# Substitutions in a minibinder against ectoine dioxygenase

The starting design is a 63-residue helical minibinder that lays its first and third helices against ectoine dioxygenase from Pseudomonadota. Every structure here is predicted, and every statement about binding is inferred from those models, with nothing measured.

Target: MDAISTAVAAFERDGYYIARSLFSTEEVSALVELIDRSLSPALAPVEFEADVHYPGAPSSKSAPGGSTPRRLLHAFGRDSLFQQVGRHPQIVATLKALMNTDAVRLSQNHHNCVMTKHPGFSSVTSWHQDIRYWRFDRRELVSTWLALGPENAHNGGLLVIPGSHTLDFEPGQFDAALFLRTDLPANEALLAKVVSVDLKAGDMLFFHSRTLHAAGQNDSSVIKRSLVYTYRADDNQPIPETRSAVYEDIPVS

Starting design: MNEELLDFLEIQMERLEEVTKKNGASVEEMLSDDSTDINENDRRVAKEIVESMISTIEELEKQ

Co-folded model of the target and the binder:
Amino acid sequence: MDAISTAVAAFERDGYYIARSLFSTEEVSALVELIDRSLSPALAPVEFEADVHYPGAPSSKSAPGGSTPRRLLHAFGRDSLFQQVGRHPQIVATLKALMNTDAVRLSQNHHNCVMTKHPGFSSVTSWHQDIRYWRFDRRELVSTWLALGPENAHNGGLLVIPGSHTLDFEPGQFDAALFLRTDLPANEALLAKVVSVDLKAGDMLFFHSRTLHAAGQNDSSVIKRSLVYTYRADDNQPIPETRSAVYEDIPVS
Amino acid sequence: MNEELLDFLEIQMERLEEVTKKNGASVEEMLSDDSTDINENDRRVAKEIVESMISTIEELEKQ
């Protein structure tokens, strides 16, 4: 079974797929160097941990750790290296197969960021589906998550619920902030299926917009860096006059 | 005016419509403790959604 057929099978079953060693050590090092120049000083536009009010986040920008970056926004437009990742032929070929389309677009409005988790000041991201925050004709989008170092449960790597992309939920299973409630008996069977997405530098996770995922704090001593894009089929249009439609999406195929 | 707050408010209005339609109830009925035909978890989230919408509107008024 070739790599594309393996990706389609895993993605349909689990709502995610991991392409191992998609990027070389040299390519990862170049991206890390670029990111680090954009973190010190933090080059706008930046989301800080203090901005999100998640568990474990600094209480304000003036509190200890209050200037800790969480996301470098608008990644695609920052540098040609980020663009090369977003347009990578092997990634695009995989996305075409996962979405069963010949025409793929990169969203500038969703993800399109470098996510960072800093030791000591990182926050918890509770269980959610990305699609619940997004406004598109259909609920089938694919995000790419490039690991630029090791990722696991200890350093705030992603946790996922395999197969959750196929499920429908009652409104009360989520809270007002659109996070899955962990205290409901109705959600116990889901939470029992959690797996850790363990990645090495250069691995890429592809995941469905409906896949339930979460992330803990970074309890290691090293910053975790990930480049994250979201893609749609060309015919899966963003809803006009919503934040999904602010910046024009980029054709990548 | 903060586009993120406006988008969040619109999402919450749509969620409230979904929960009321699913329970066959008005917003007033969802927020009341008087009906036994309403899913308890849906009533809880409807109350939280209304509270979050009020907070969001108050934040927008300060902008």
């Amino acid at each position: 079974m070739d790599a594309i057929s393996t990706a389609v099978a895993a993605f349909e079953r689990d709502g995610y797929y991991i392409a191992r060693s998609l990027f070389s050590t040299e390519e990862v090092s170049a991206l890390v160097e670029l990111i680090d120049r954009s973190l010190s000083p933090a080059l706008a536009p930046v989301e800080f941990e203090a901005d999100v009010h998640y568990p474990g986040a600094p209480s304000s920008k003036s509190a200890p750790g209050g200037s800790t970056p969480r996301r470098l926004l608008h990644a695609f437009g920052r540098d040609s290296l980020f663009q090369q990742v977003g347009r990578h032929p092997q990634i695009v070929a995989t996305l075409k197969a996962l979405m069963n389309t010949d025409a793929v677009r990169l969203s500038q409005n969703h993800h399109n960021c470098v996510m960072t988790k800093h030791p000591g000041f990182s926050s918890v991201t509770s269980w959610h589906q990305d699609i619940r925050y997004w406004r598109f004709d259909r609920r089938e989008l694919v995000s790419t998550w490039l690991a630029l170092g090791p990722e696991n449960a200890h350093n705030g790597g992603l946790l996922v619920i395999p197969g959750s992309h196929t499920l429908d939920f009652e409104p009360g299973q989520f809270d007002a902030a659109l996070f899955l409630r962990t205290d409901l008996p109705a959600n116990e069977a889901l939470l029992a299926k959690v797996v850790s997405v363990d990645l090495k530098a250069g691995d890429m996770l592809f995941f469905h917009s409906r896949t339930l995922h979460a992330a803990g704090q970074n309890d290691s001593s090293v910053i975790k860096r990930s480049l994250v894009y979201t893609y749609r089929a060309d015919d899966n249009q963003p809803i006009p006059e919503t934040r999904s439609a602010v910046y024009e999406d980029i054709p990548v195929s | 005016m903060n586009e993120e707050l406006l988008d969040f408010l619109e999402i919450q209005m749509e969620r409230l419509e979904e929960v009321t339609k699913k329970n066959g109830a008005s917003v007033e009925e969802m927020l009341s403790d008087d009906s036994t035909d309403i899913n308890e978890n849906d009533r809880r989230v409807a109350k939280e959604i209304v509270e979050s919408m009020i907070s969001t509107i108050e934040e927008l008024e300060k902008q």

Residues numbered up to 63 belong to the binder, and all higher numbers to the target. Both helices meet a target stretch running from E170 to L184. Helix 1 also reaches R132, Y133, R135 and R243, while helix 3 forms salt bridges with R181 and D183. Each step is built on the current lead and compared with it.

## Step 1: D7E, E18K and V19T

Helix 1 takes D to E at position 7, E to K at 18 and V to T at 19. D7 lies against R243 and hydrogen-bonds to its backbone, while E18 and V19 rest on P171. Predicted affinity falls, and the starting design stays. The variant cannot be placed reliably, so the substitutions cannot be judged separately.

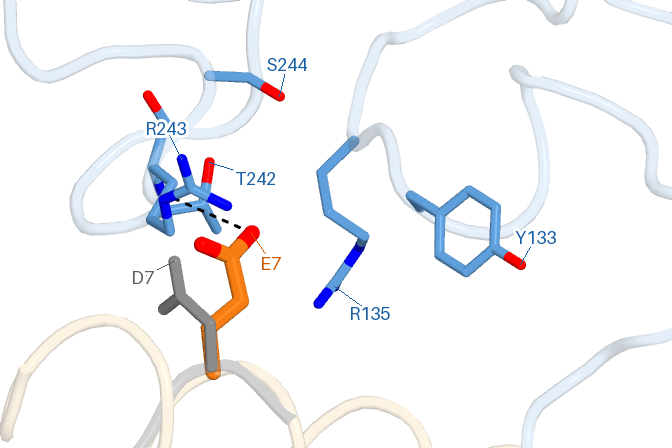
D7E near target Y133, R135 and R243, with the old side chain gray, the new one orange and target residues blue. The close-ups each come from a single predicted structure, whose polar contacts are dashed; the text goes by what most predictions agree on, which may be fewer bonds.

## Step 2: V45F

In helix 3, V to F at position 45 enlarges a side chain that touches G172 and D175. The modelled interaction is about the same, and valine is kept. The ring adds P171 and F174, and binder I49 reaches A176, but R15 loses its hydrogen bond to the D175 backbone. Gains and losses may cancel.

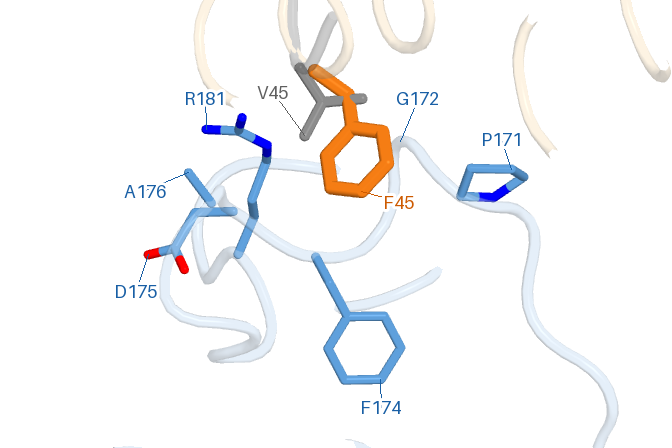
V45F with target P171, G172, F174 and D175.

## Step 3: E14W, R15L and D42F

This step combines E to W at position 14, R to L at 15 and D to F at 42. E14 pairs with R135, R15 bonds to the backbone of D175 and A176, and D42 to that of G172. Predicted affinity falls sharply, leaving the lead unchanged. No dependable pose emerges; replacing so much polar anchoring at once is a plausible cause.

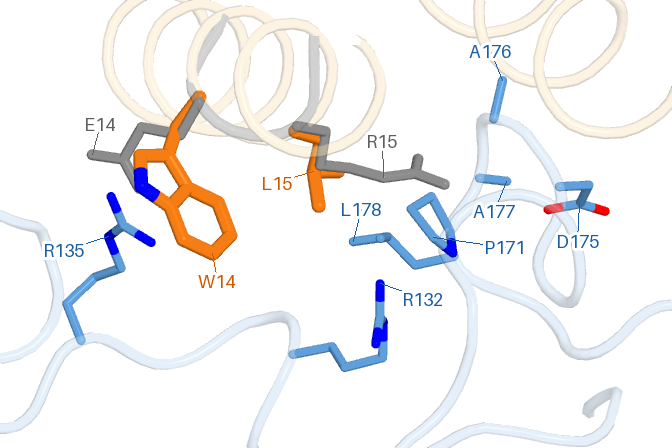
R15L and E14W, laid onto the earlier pose, near target R132, R135, D175 and A176.

## Step 4: E18K

Now E to K at position 18 comes alone, reversing a charge beside P171. The modelled interaction gets weaker, and E18 stays. Again the pose is uncertain, so this substitution could account for step 1. Lysine may be unwelcome on an arginine-rich target surface.

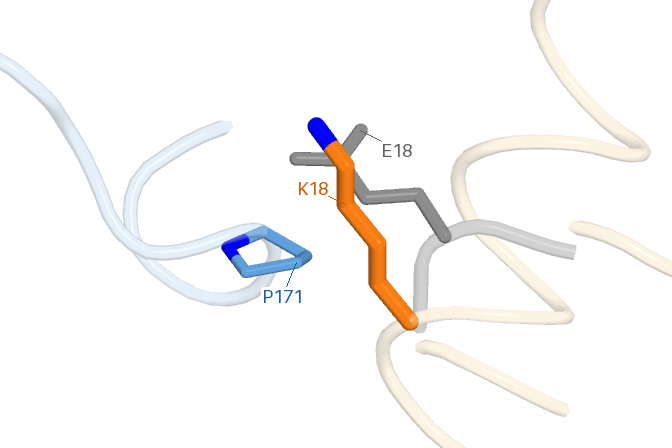
E18K beside target P171.

## Step 5: E17A

The substitution E to A at position 17 shortens a helix 1 residue with no persistent target contact. Predicted affinity rises, and this becomes the current lead. Alanine makes no regular contact either, though R15 no longer sits close to the similarly charged R132. The effect is presumably indirect, perhaps through alanine's preference for helices.

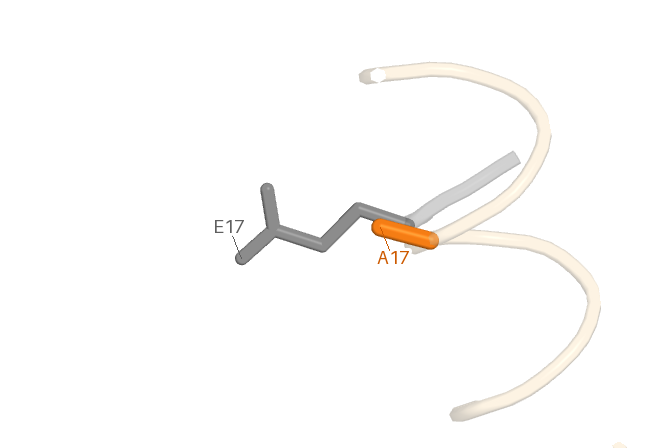
E17A, with no target residue near enough to draw.

## Step 6: V45L

Next comes V to L at position 45, the residue over G172 and D175. The modelled interaction gets much stronger, and leucine is carried forward. L45 keeps those contacts and adds P171, although D42 loses its bond to G172 and D7 its contact with T242. Phenylalanine also reached P171 without benefit, so leucine's shape probably matters more than reach alone.

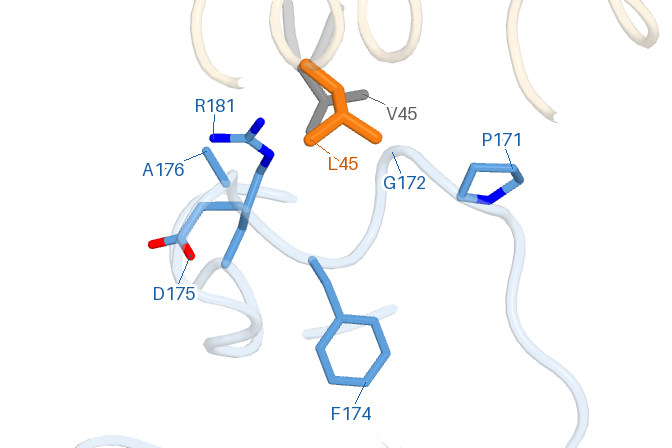
V45L with target P171, G172 and D175.

## Step 7: I11P, E14R and R15Y

Helix 1 receives I to P at position 11, E to R at 14 and R to Y at 15. I11 sits against Y133 and R135, E14 pairs with R135, and R15 bonds to the target backbone and touches L178. Predicted affinity drops steeply, and none is kept.

P11 only grazes R132 and L178, R14 puts positive charge beside R135, and Y15 contacts R132 and L178 without arginine's hydrogen bonds. Charge repulsion and a proline within a helix are both likely costs, but neither is isolated.

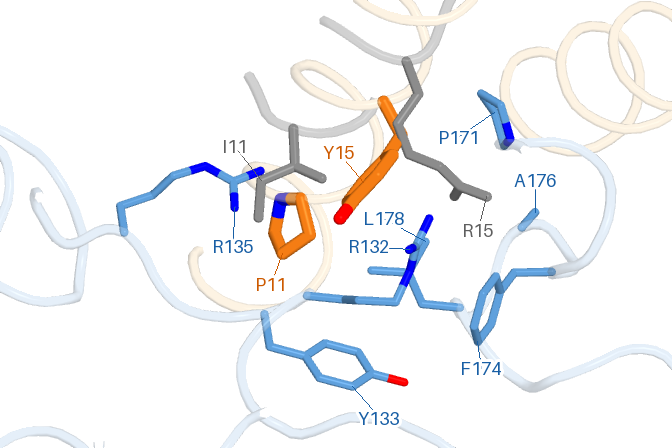
R15Y and I11P near target R132, Y133, R135 and L178.

## Step 8: N39K

In a binder loop, N to K at position 39 replaces a residue that makes no lasting target contact. The modelled interaction weakens, so asparagine remains. K39 forms a salt bridge with E170 and D42 regains its bond to G172, but E18 leaves P171. An exposed ion pair may be worth too little to offset that lost packing.

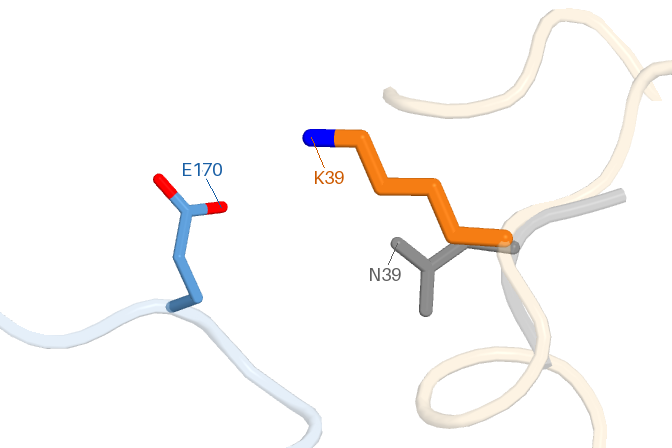
N39K beside target E170.

## Step 9: D42L

With D to L at position 42, a residue that lightly touches P171 and G172 in the current lead becomes hydrophobic. Predicted affinity falls, and D42 is retained. L42 settles against P171, but V19 loses that contact, and N41 and L45 lose G172. The leucine seems to displace its neighbours.

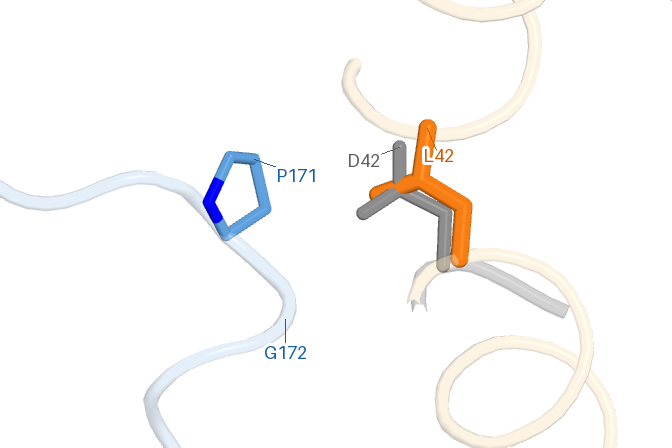
D42L with target P171 and G172.

## Step 10: E10Q

The substitution E to Q at position 10 neutralizes a glutamate that pairs with R135 in the current lead. Predicted affinity hardly moves, and the lead stands. Q10 only brushes R135, suggesting that this salt bridge is dispensable, perhaps because E14 serves the same arginine.

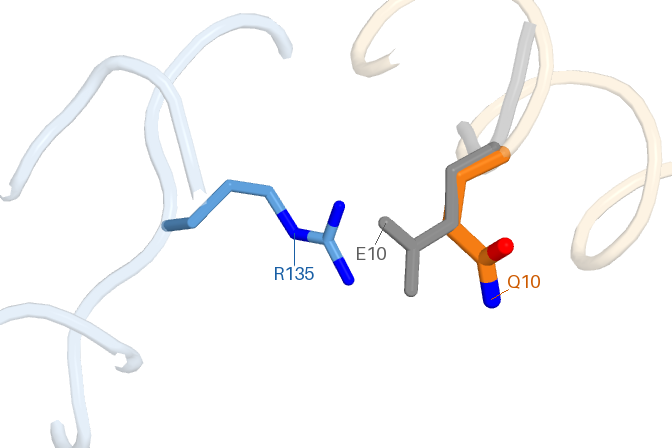
E10Q beside target R135.

## Step 11: F8L

Here F to L at position 8 removes a ring that just reaches A176. The modelled interaction gets weaker, so F8 stays. Leucine has no consistent target contact, and I11 comes away from R135. The ring may help seat helix 1 despite its marginal direct contact.

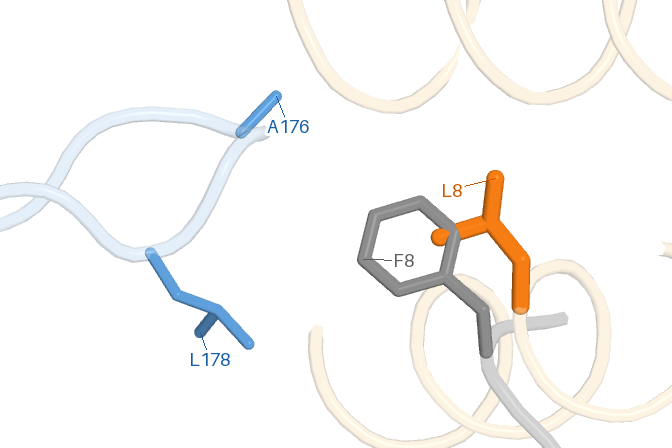
F8L near target A176 and L178.

## Step 12: F8Y, Q12L and R15L

This step brings F to Y at position 8, Q to L at 12 and R to L at 15. F8 skims A176, Q12 bonds to its backbone, and R15 bonds to the backbone of D175 and A176 while touching L178. Predicted affinity rises, and all three enter the current lead.

Y8 now hydrogen-bonds to the A176 backbone, while L12 lightly touches A176 and L15 grazes R132 and L178. L45 extends to A176 and D42 regains G172, though I11 loses R135. Tyrosine's hydroxyl may replace the lost polar contacts, but the credit belongs to the set. R15L, also present in step 3, is evidently tolerable in this company.

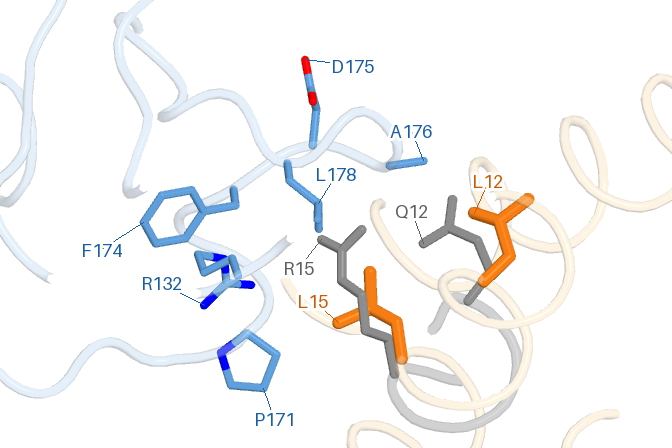
R15L and Q12L near target R132, D175, A176 and L178.

## Step 13: Y8F, L15H and S55E

The substitutions are Y to F at position 8, L to H at 15 and S to E at 55. Y8 bonds to A176, L15 skims R132 and L178, and S55 in helix 3 has no regular target partner. The modelled interaction gets weaker, and the lead holds.

F8 merely brushes A176 and A177, H15 rests on L178, and E55 stays unengaged. E18 gains a salt bridge with R132, but D42 nears the like-charged E170, and E48 loses a hydrogen bond to the A176 backbone. Poorer bonding to A176 is a reasonable explanation, though not an isolated one.

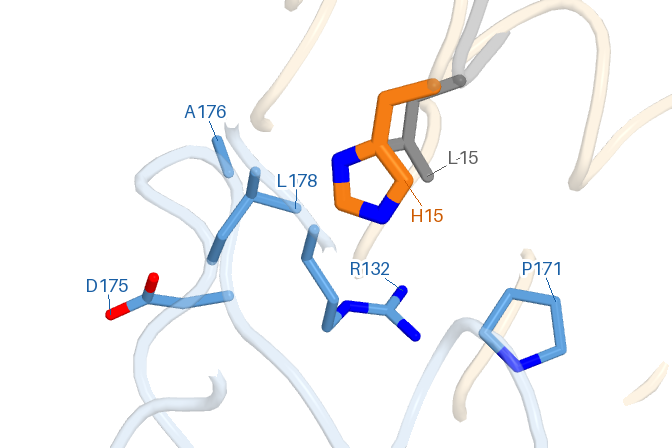
L15H near target R132, A176 and L178.

## Step 14: D7F

The substitution D to F at position 7 puts a ring where aspartate lies against R243. Predicted affinity is essentially unchanged, and D7 is kept. F7 covers T242, R243 and V246, and binder E4 pairs with R243. The extra contact brings no clear return, so this edge appears permissive.

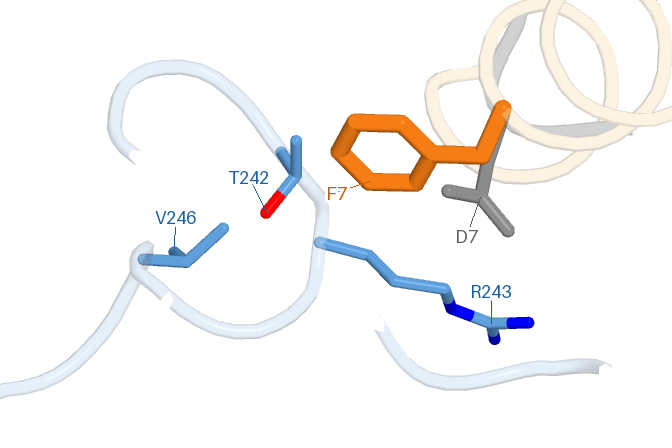
D7F with target T242, R243 and V246.

## Step 15: E48N

In helix 3, E to N at position 48 alters a residue that pairs with R181 and bonds to the A176 backbone. The modelled interaction gets far weaker, and E48 stays. The binder can no longer be placed with confidence. Shorter and uncharged, asparagine probably cannot fill glutamate's double role.

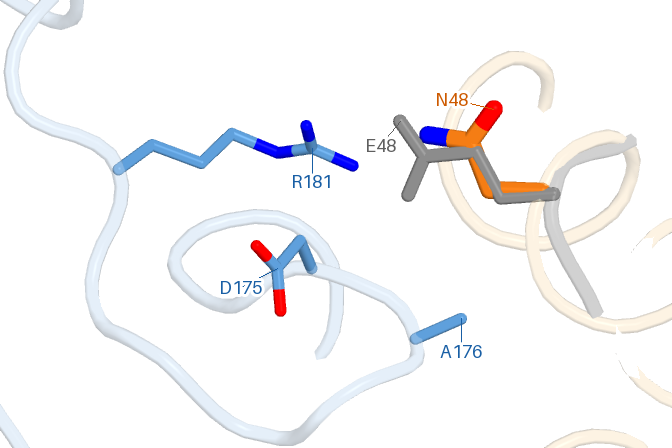
E48N, laid onto the earlier pose, near target D175, A176 and R181.

## Step 16: L45F

The substitution L to F at position 45 enlarges the residue lying across P171, G172, D175 and A176. Predicted affinity falls a long way, and leucine remains. F45 gains F174 but gives up A176, and E18 loses P171. This agrees with step 2, where phenylalanine only matched valine: the rigid ring seems to fit less well than leucine.

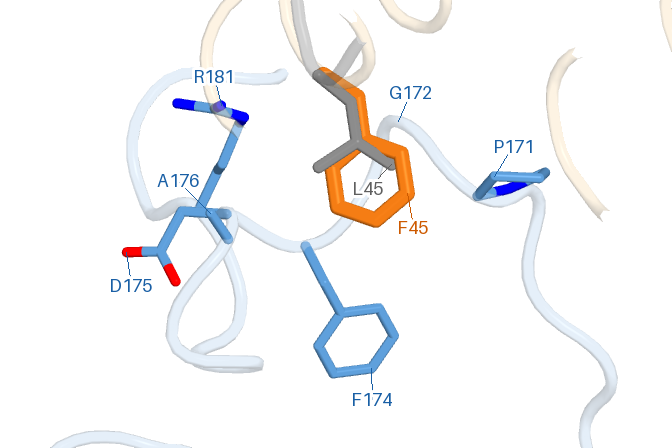
L45F with target P171, G172, F174, D175 and A176.

## Step 17: E10R, E14Q and K22N

Helix 1 takes E to R at position 10, E to Q at 14 and K to N at 22. E10 has no stable target contact in this lead, E14 pairs with R135, and K22 pairs with E170 while lying against P171. The modelled interaction weakens greatly, and the set is dropped. No trustworthy pose results. Lost salt bridges and a new positive charge near R135 could each contribute.

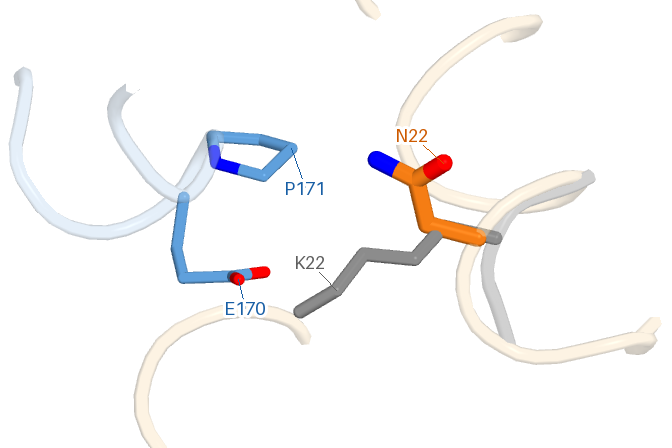
K22N, laid onto the earlier pose, beside target E170 and P171.

## The final design and what this target favors

The best design is the lead from step 12, carrying F8Y, Q12L, R15L, E17A and V45L. Its interface is confidently modelled, and its predicted affinity is far above that of the start.

Final design: MNEELLDYLEILMELLAEVTKKNGASVEEMLSDDSTDINENDRRLAKEIVESMISTIEELEKQ

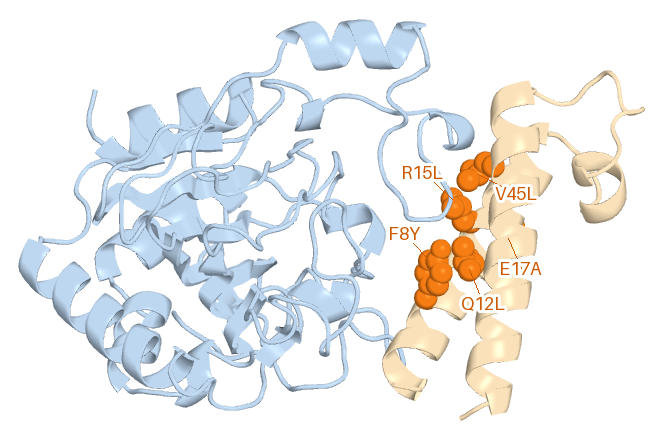
The final complex, with the target pale blue, the binder pale orange and side chains that differ from the start as orange spheres.

The predictions favor a binder that fits closely along the target from P171 to A176. The clearest preferences are leucine at position 45, over valine or phenylalanine, and glutamate at 48, reaching both R181 and the A176 backbone. Position 8 favors an aromatic ring, with tyrosine doing well alongside leucines at 12 and 15. E18 and V19 cover P171, D42 bonds to G172, and alanine suits position 17, away from the interface.

Around this centre, the models favor keeping E14 opposite R135 and K22 opposite E170, although both were changed only in combinations; R44, paired with D183, is untested. Positions 7 and 10 allow some latitude. The predictions argue against lysine at 18 or 39, leucine at 42 and, less certainly, proline in helix 1 or positive charge facing R135. An added contact is not expected to help if it disturbs the packing around P171 and G172.